The target was a DUF4265 domain-containing protein from Gammaproteobacteria.

Target sequence: MTIKFSDVLDLFEMVNFGSPYDHQGYICKSTGKTYFYSEFGDNEEELPDDIDEEKYLMIPHKSELNLGRDLVFSFTMEHLPSEYEKIRSIFRSKGAYARFKSLLEASGKIEQWYKFETEHTEKALRDWCSVQDIEISG

Starting minibinder sequence: GGYWYDYDIYYANIDDYDTNDADDVYKLVEDILIDLSDSVDQFFDRIDHLLAVNKAKKIEKYFKALVKLQEKLLKLLAKAVKLYLKLIQ

Folding the sequences together gives this model.
């Protein structure tokens, strides 16, 4: 079945906002309709009563696609190799992303990071769709 | 198990702290304060992206999610501060 990539991406981005597993996303295999669940109750729609893995695909968390700190380290090696060890150290403690952003802003690399993150996220998510036999448009 | 704390935003869970140890509860308070700041940063990163791809209509959805996350963190903060004050009397 076919689904718009923008719908998959929008769902993925909502699933990955907040703490891990605060949110869940599903795609109905037969219809391509997307569903968003939040532990906080800010859902747009109720989940179907019959959620199961035979009928629905669960949207992966970004860690399952290596889009967390590994992506940061890849970017750093390519664009800021002299800061690589410092950035690895930053990600061993809480508050890491804010410190990473500050470093990128000071070095003039913040826009390159956003582009890198976007491109790699979309590629990984398109590859995931292919593995799941989801035909995408867009 | 896994590497959940490898995320750039990883919110405090009271179960990871010794609530009978004043120093550990103080650490929990500090971590919650960082979490409050990090969640705002995450929200604005998402806003910047949404504006760049002309999806501003989705901003309200993320704002609602942020408000709920902040409410959860503030409740946890109040609990942690109360525990800390009890432990140091």
């Amino acid at each position: 079945m076919t689904i718009k990539f923008s719908d998959v991406l929008d769902l993925f981005e909502m699933v990955n906002f907040g703490s891990p597993y605060d949110h869940q996303g599903y795609i109905c295999k037969s219809t391509g309709k997307t569903y968003f669940y939040s532990e906080f109750g800010d859902n747009e729609e109720e989940l179907p009563d019959d959620i199961d893995e035979e009928k629905y695909l669960m949207i992966p968390h970004k860690s399952e696609l290596n889009l967390g700190r590994d992506l940061v380290f890849s970017f750093t090696m390519e664009h800021l190799p002299s800061e690589y060890e410092k950035i690895r150290s930053i990600f061993r403690s809480k508050g890491a992303y804010a410190r990473f952003k500050s470093l990128l802003e000071a070095s003039g690399k913040i826009e390159q990071w956003y582009k890198f993150e976007t491109e790699h996220t979309e590629k990984a998510l398109r590859d995931w769709c292919s593995v799941q036999d989801i035909e995408i448009s867009g | 198990g896994g590497y959940w704390y490898d995320y750039d935003i990883y919110y405090a869970n009271i179960d990871d702290y010794d609530t009978n140890d004043a120093d550990d509860v103080y650490k929990l308070v500090e971590d919650i304060l960082i979490d409050l700041s990090d969640s705002v940063d995450q929200f604005f990163d998402r806003i910047d992206h949404l504006l760049a791809v002309n999806k501003a209509k989705k901003i309200e959805k993320y704002f609602k999610a942020l408000v709920k996350l902040q409410e959860k963190l503030l409740k946890l903060l109040a609990k942690a501060v109360k525990l800390y004050l009890k432990l140091i009397q």

All structures and binding outcomes here were computed, so experiments might show something different.

The first mutant, p.Gln42His, changed a glutamine in binder helix 1 that lay against target Phe17 and hydrogen-bonded to the backbone of Asn16 and Gly18. What it produced in the prediction was essentially unaltered binding, so the starting design remained the running best. The mutant could not be placed reliably, leaving no contacts to interpret.

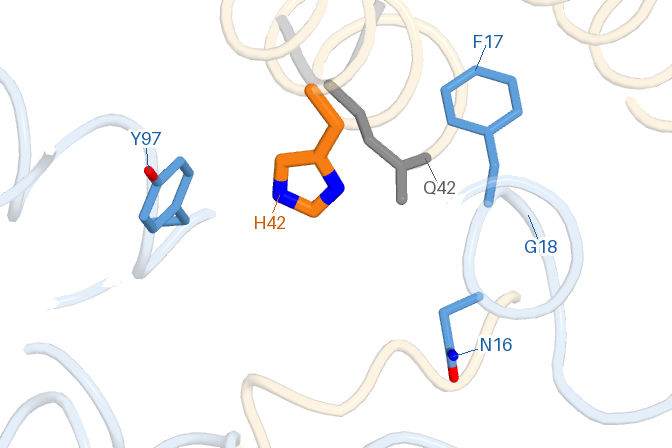
p.Gln42His near target Asn16, Phe17, Gly18 and Tyr97, with the old side chain gray, the new one orange and target residues blue. Throughout, dashed lines are the polar contacts of just the one model drawn; only those that persist from model to model count as bonds in the text.

In helix 2, p.Leu69Ile replaced a leucine resting on target Phe40. There was reason to expect much stronger binding, and this mutant became the running best. The isoleucine reached both Phe17 and Phe40 of the target, suggesting that its branching suited this aromatic surface. Elsewhere, binder Asp6 gained a hydrogen bond to the backbone of target Arg69, and binder Asp41 a salt bridge to target Lys101.

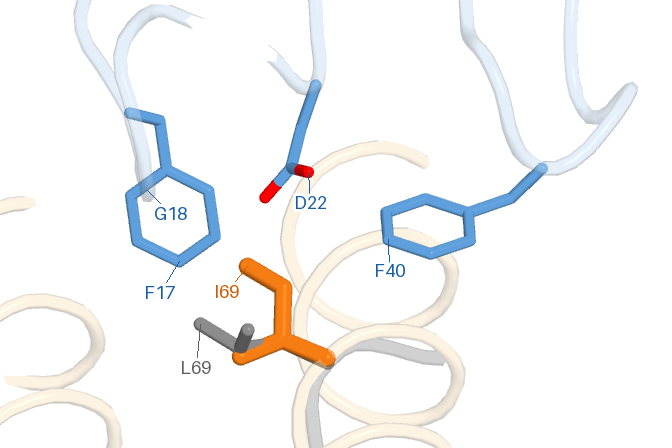
p.Leu69Ile with target Phe17, Gly18, Asp22 and Phe40.

Next, p.Asp8Glu, p.Ile32Thr, p.Lys58Leu and p.Lys72Arg came together. Binder Asp8, Lys58 and Lys72 had formed salt bridges with target Lys62, Asp10 and Asp22, respectively, while Ile32 had no lasting target contact. Versus the running best, this was predicted to be the weaker binder, and it was dropped. The binder shifted and those bridges disappeared. Their loss may have outweighed new contacts elsewhere, though no single substitution could be blamed.

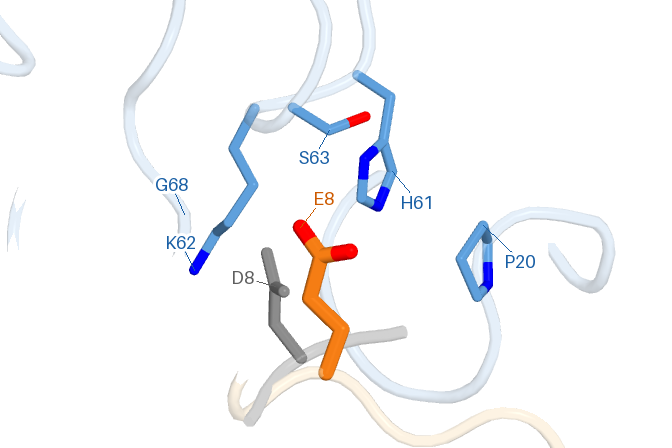
p.Asp8Glu with target Pro20, His61, Lys62, Ser63 and Gly68.

The substitution p.Asp21Asn neutralized a binder loop residue with no stable partner on the target. The calculation placed it about level with the running best, and it was not kept. The asparagine found no partner either, so this charge probably mattered little.

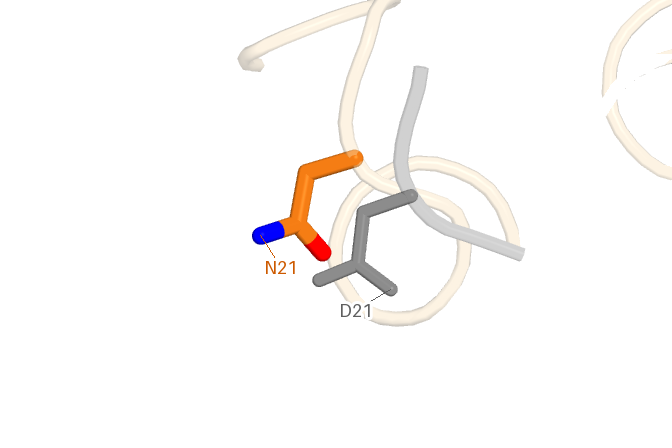
p.Asp21Asn, with no target residue near enough to draw.

With p.Tyr11Thr, the binder's N-terminal loop lost a ring that lay over target Gly18 and Ser19. Predicted binding stayed about where it was, and the running best stood. Threonine only grazed Ser19, but binder Ile9 settled against target Gly18, perhaps compensating.

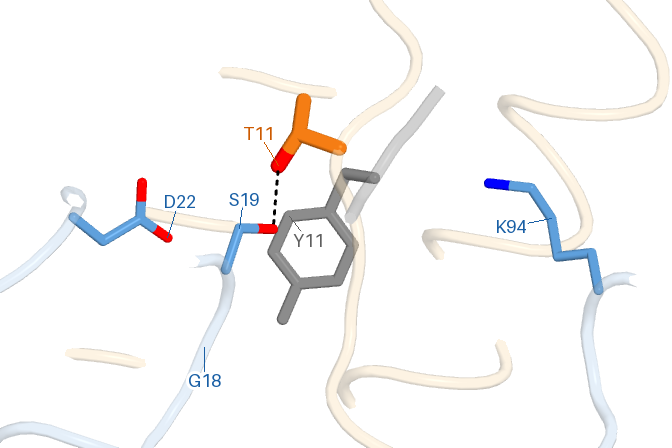
p.Tyr11Thr with target Gly18, Ser19, Asp22 and Lys94.

Back in helix 1, p.Gln42Met removed the amide that bonded to the target backbone at Asn16 and Gly18. According to the prediction, this mutant bound much like the running best, so glutamine stayed. Methionine leaned on target Phe17 and Gly18 without those hydrogen bonds, which suggested they were dispensable.

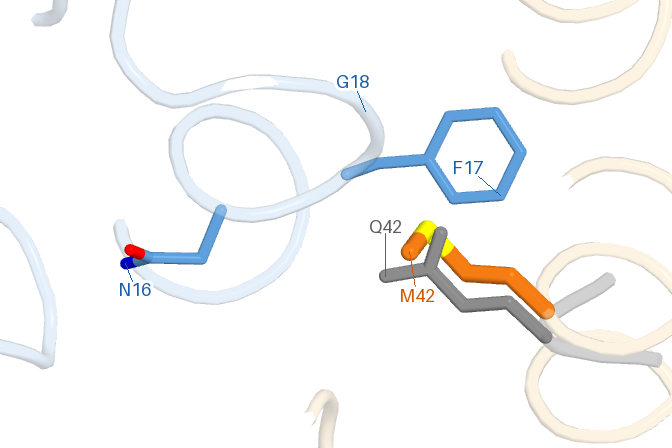
p.Gln42Met with target Asn16, Phe17 and Gly18.

Then p.Tyr11Gly removed the whole side chain covering target Gly18 and Ser19. The computed result was little change in binding, and tyrosine was retained. Glycine merely brushed target Ser19 and Lys94, and binder Tyr10 lost its hold on target Pro20 and Lys94. Binder Trp4, however, now met target Arg69, Phe73 and Arg88, possibly offsetting the losses.

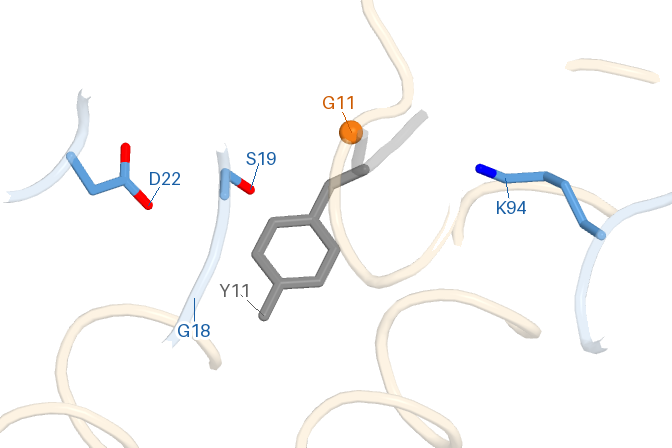
p.Tyr11Gly with target Gly18, Ser19, Asp22 and Lys94.

In the same loop, p.Trp4Gln replaced a tryptophan that had no persistent target contact in the running best. Binding was expected to be neither stronger nor weaker, and the substitution was set aside. Gln4 made a backbone hydrogen bond to target Arg69, perhaps balanced by losses that included the bridge from binder Asp41 to target Lys101.

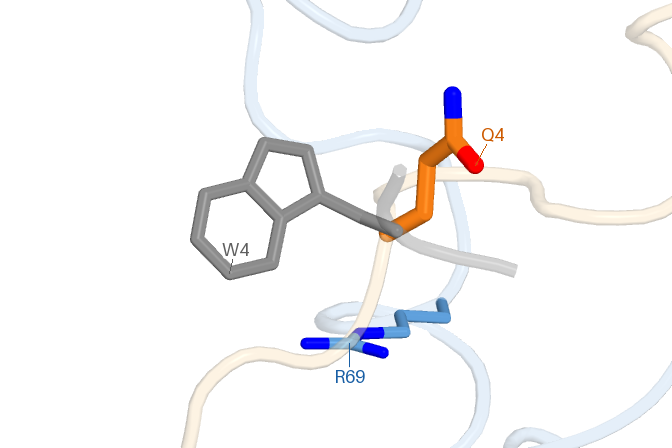
p.Trp4Gln with target Arg69.

The substitution p.Arg46Asn shortened a helix 1 residue lying against target Glu13. Compared with the running best, this was modelled as the stronger binder, and it was carried forward. Asparagine only skimmed target Phe17, while binder Tyr11 gained hydrogen bonds to target Asp22 and the Ser19 backbone. Shedding the bulky arginine may have let the surrounding interface settle.

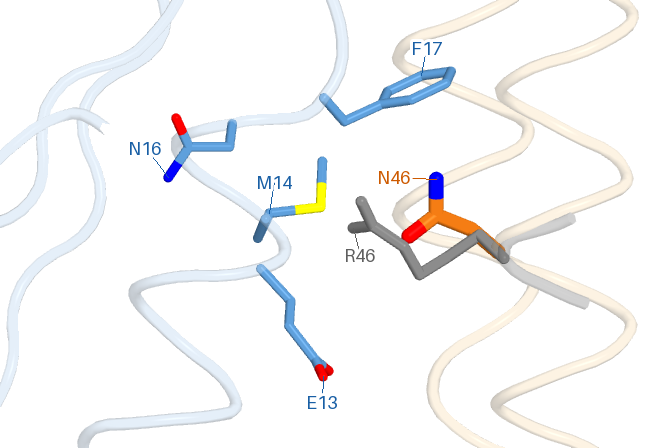
p.Arg46Asn with target Glu13, Met14, Asn16 and Phe17.

Next, p.Ile9Leu altered a loop residue in light contact with target Gly18, Ser19 and Pro20. The prediction put it far below the running best, and it was rejected. No dependable bound arrangement emerged, so contacts could not explain the drop; conceivably leucine's shape was hard for this loop to accommodate.

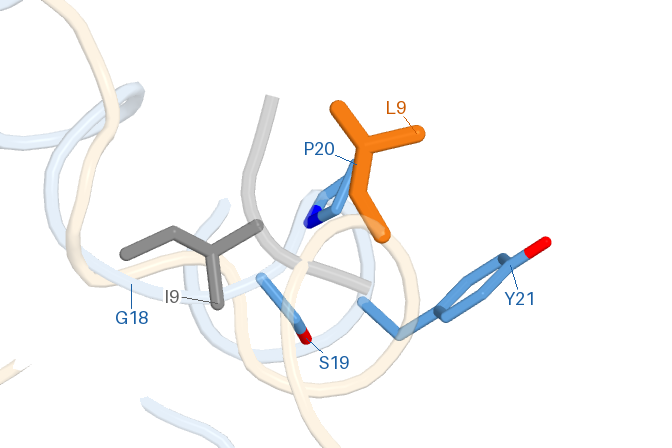
p.Ile9Leu laid onto the earlier design's pose, with target Gly18, Ser19, Pro20 and Tyr21.

At the same position, p.Ile9Ser exchanged the isoleucine skirting target Gly18 to Pro20 for a small polar residue. Here, computed binding held roughly steady, and isoleucine stayed. Serine lightly touched target Ser19 and Pro20, while binder Ala65 and Lys68 picked up contacts with target Asp42. Hydrophobic bulk at binder position 9 thus seemed unnecessary.

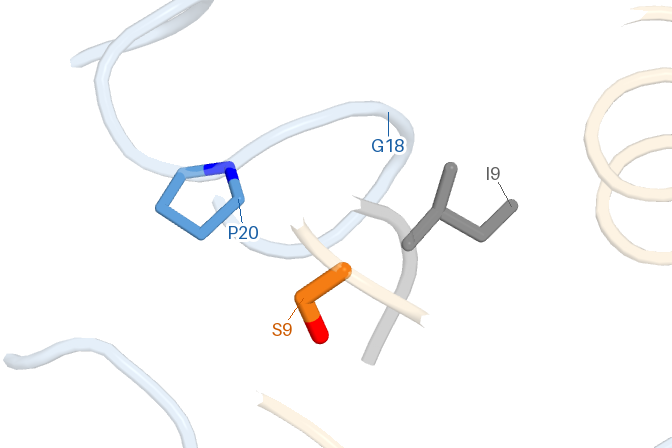
p.Ile9Ser with target Gly18 and Pro20.

The charge reversal p.Asp48Arg affected a helix 1 residue that had no regular contact with the target. By the prediction, this mutant bound better than the running best and took its place. Arginine reached target Tyr114. Either that contact or the removal of a negative charge near target Glu117 could have helped.

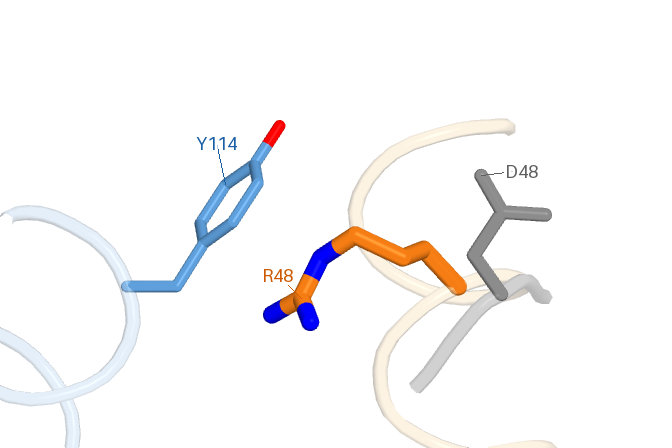
p.Asp48Arg with target Tyr114.

The following mutant combined p.Trp4Phe, p.Asp8Pro, p.Asn46Ala and p.His49Lys. By then binder Trp4 rested on target Lys94 and binder Asp8 on target Lys62; in helix 1, Asn46 grazed target Glu13 and Phe17, and His49 hydrogen-bonded to that same glutamate. What the set produced was tighter predicted binding, and it became the running best.

Phe4 nestled among target Arg69, Phe73, Arg88, Phe91 and Arg92, and binder Tyr5 gained a backbone-to-backbone hydrogen bond with target Phe91. Pro8 stayed against target Lys62, while Ala46 had no lasting contact. Lys49 formed salt bridges with target Glu13 and Glu117, although it approached the like-charged Lys62. Both aromatic packing and charge pairing plausibly contributed, but their effects could not be separated.

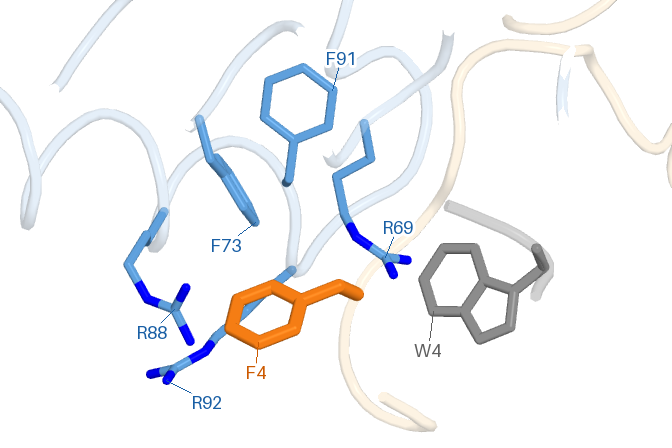
p.Trp4Phe, with the old binder laid onto the new pose, among target Arg69, Phe73, Arg88, Phe91 and Arg92.

Another combination joined p.Ile9Gly, p.Gln42Asp, p.Arg48Lys and p.Leu66Phe. Binder Ile9 had skimmed target Gly18 to Pro20, and Gln42 had bonded to the target backbone. Binder Arg48 had engaged target Tyr114 and Glu117, and binder Leu66 had touched target Phe17. No real gain or loss of affinity was expected, and none was kept. Gly9, Asp42 and Lys48 made only glancing contacts, while Phe66 stayed on target Phe17. Gains elsewhere, including binder Ala46 meeting that ring, may have compensated.

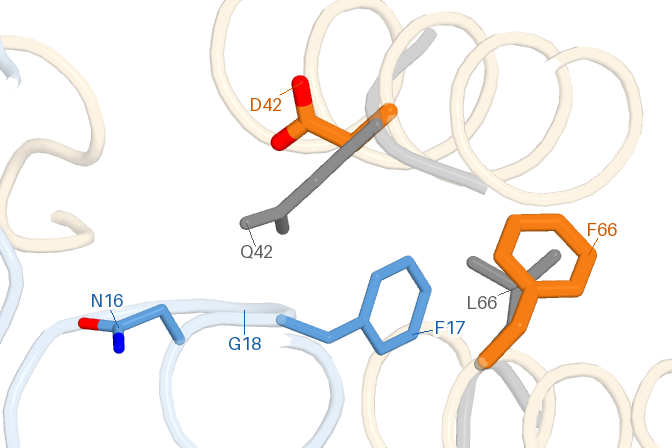
p.Gln42Asp and p.Leu66Phe with target Asn16, Phe17 and Gly18.

Then p.Ile9Gly appeared with p.Arg48Ser, p.Lys49His and p.Ala65Leu. Alongside the Ile9 and Arg48 contacts just described, binder Lys49 had bridged target Glu13 and Glu117, and binder Ala65 had sat on target Phe17. Against the running best, this was predicted to be about as good a binder, and it was not adopted. Gly9 remained peripheral, Ser48 lost touch with the target, and His49 hydrogen-bonded to target Glu13. Leu65 spread across target Phe17, His23 and Phe36, perhaps making up for the lost salt bridges.

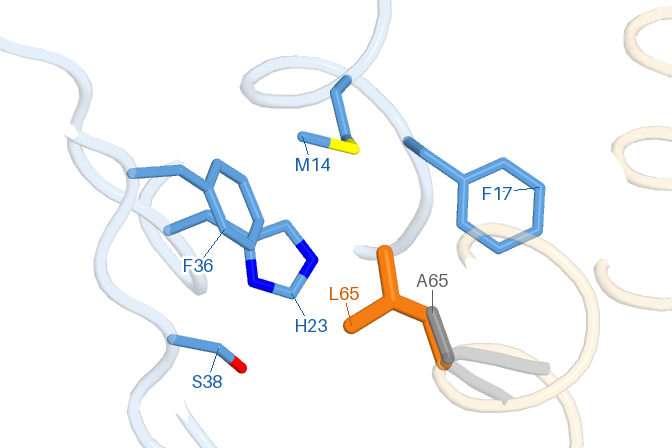
p.Ala65Leu with target Met14, Phe17, His23, Phe36 and Ser38.

Near the binder's N-terminus, p.Tyr3Glu replaced a tyrosine that brushed target Phe91 and Arg92. Modelling ranked it roughly alongside the running best, which stood. Glutamate made only faint contact with Arg92, consistent with a position that contributed little.

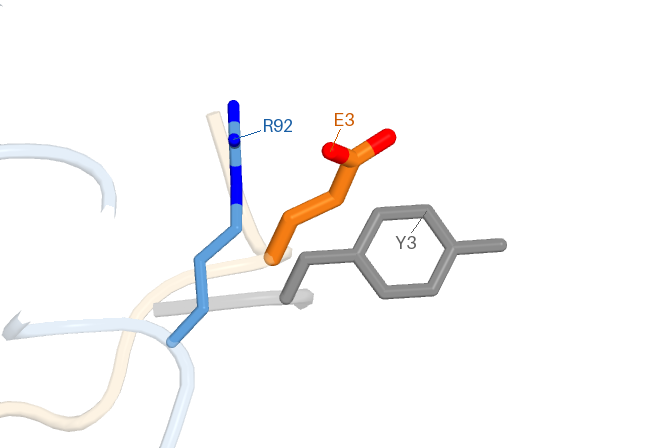
p.Tyr3Glu with target Arg92.

The best design overall carried p.Trp4Phe, p.Asp8Pro, p.Arg46Ala (by way of asparagine), p.Asp48Arg, p.His49Lys and p.Leu69Ile. It was predicted to bind far better than the start, with a confidently modelled interface.

Final sequence: GGYFYDYPIYYANIDDYDTNDADDVYKLVEDILIDLSDSVDQFFDAIRKLLAVNKAKKIEKYFKALVKIQEKLLKLLAKAVKLYLKLIQ

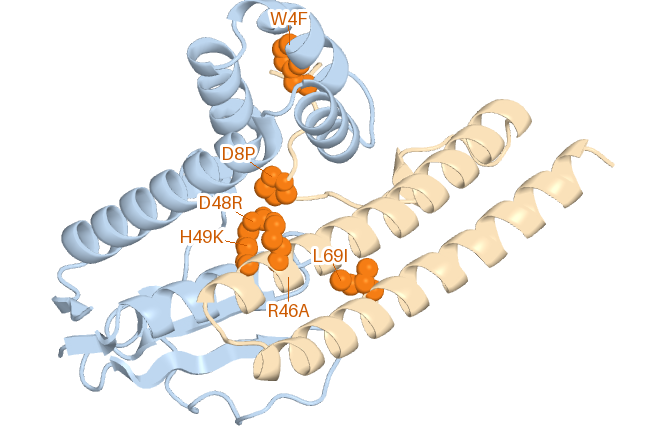
The whole final complex, with the target pale blue, the binder pale orange and side chains that differ from the start as orange spheres.

Taken together, the predictions favored a hydrophobic face around target Phe17, built from binder Phe43, Tyr62, Ala65, Leu66 and Ile69. That isoleucine, spanning target Phe17 and Phe40, gave the clearest single gain. In the N-terminal loop, the favored design set Phe4 against the target's Phe73 and Phe91 patch, with binder Tyr5, Tyr7 and Tyr10 adding packing and hydrogen bonds. Along helix 1, the predictions preferred something smaller than arginine at 46 and supported long basic side chains at 48 and 49, facing target Glu13, Tyr114 and Glu117, though these were replaceable in a mutant containing Leu65. Binder Asp35, Asp41 and Asp45 supplied acidic partners for target Lys94 and Lys101.

Binder positions 3, 11, 21 and 42 tolerated the substitutions tried. The predictions argued against leucine at position 9, however conservative it looked, and against the combined changes at 8, 32, 58 and 72 that gave up salt bridges to target Lys62, Asp10 and Asp22.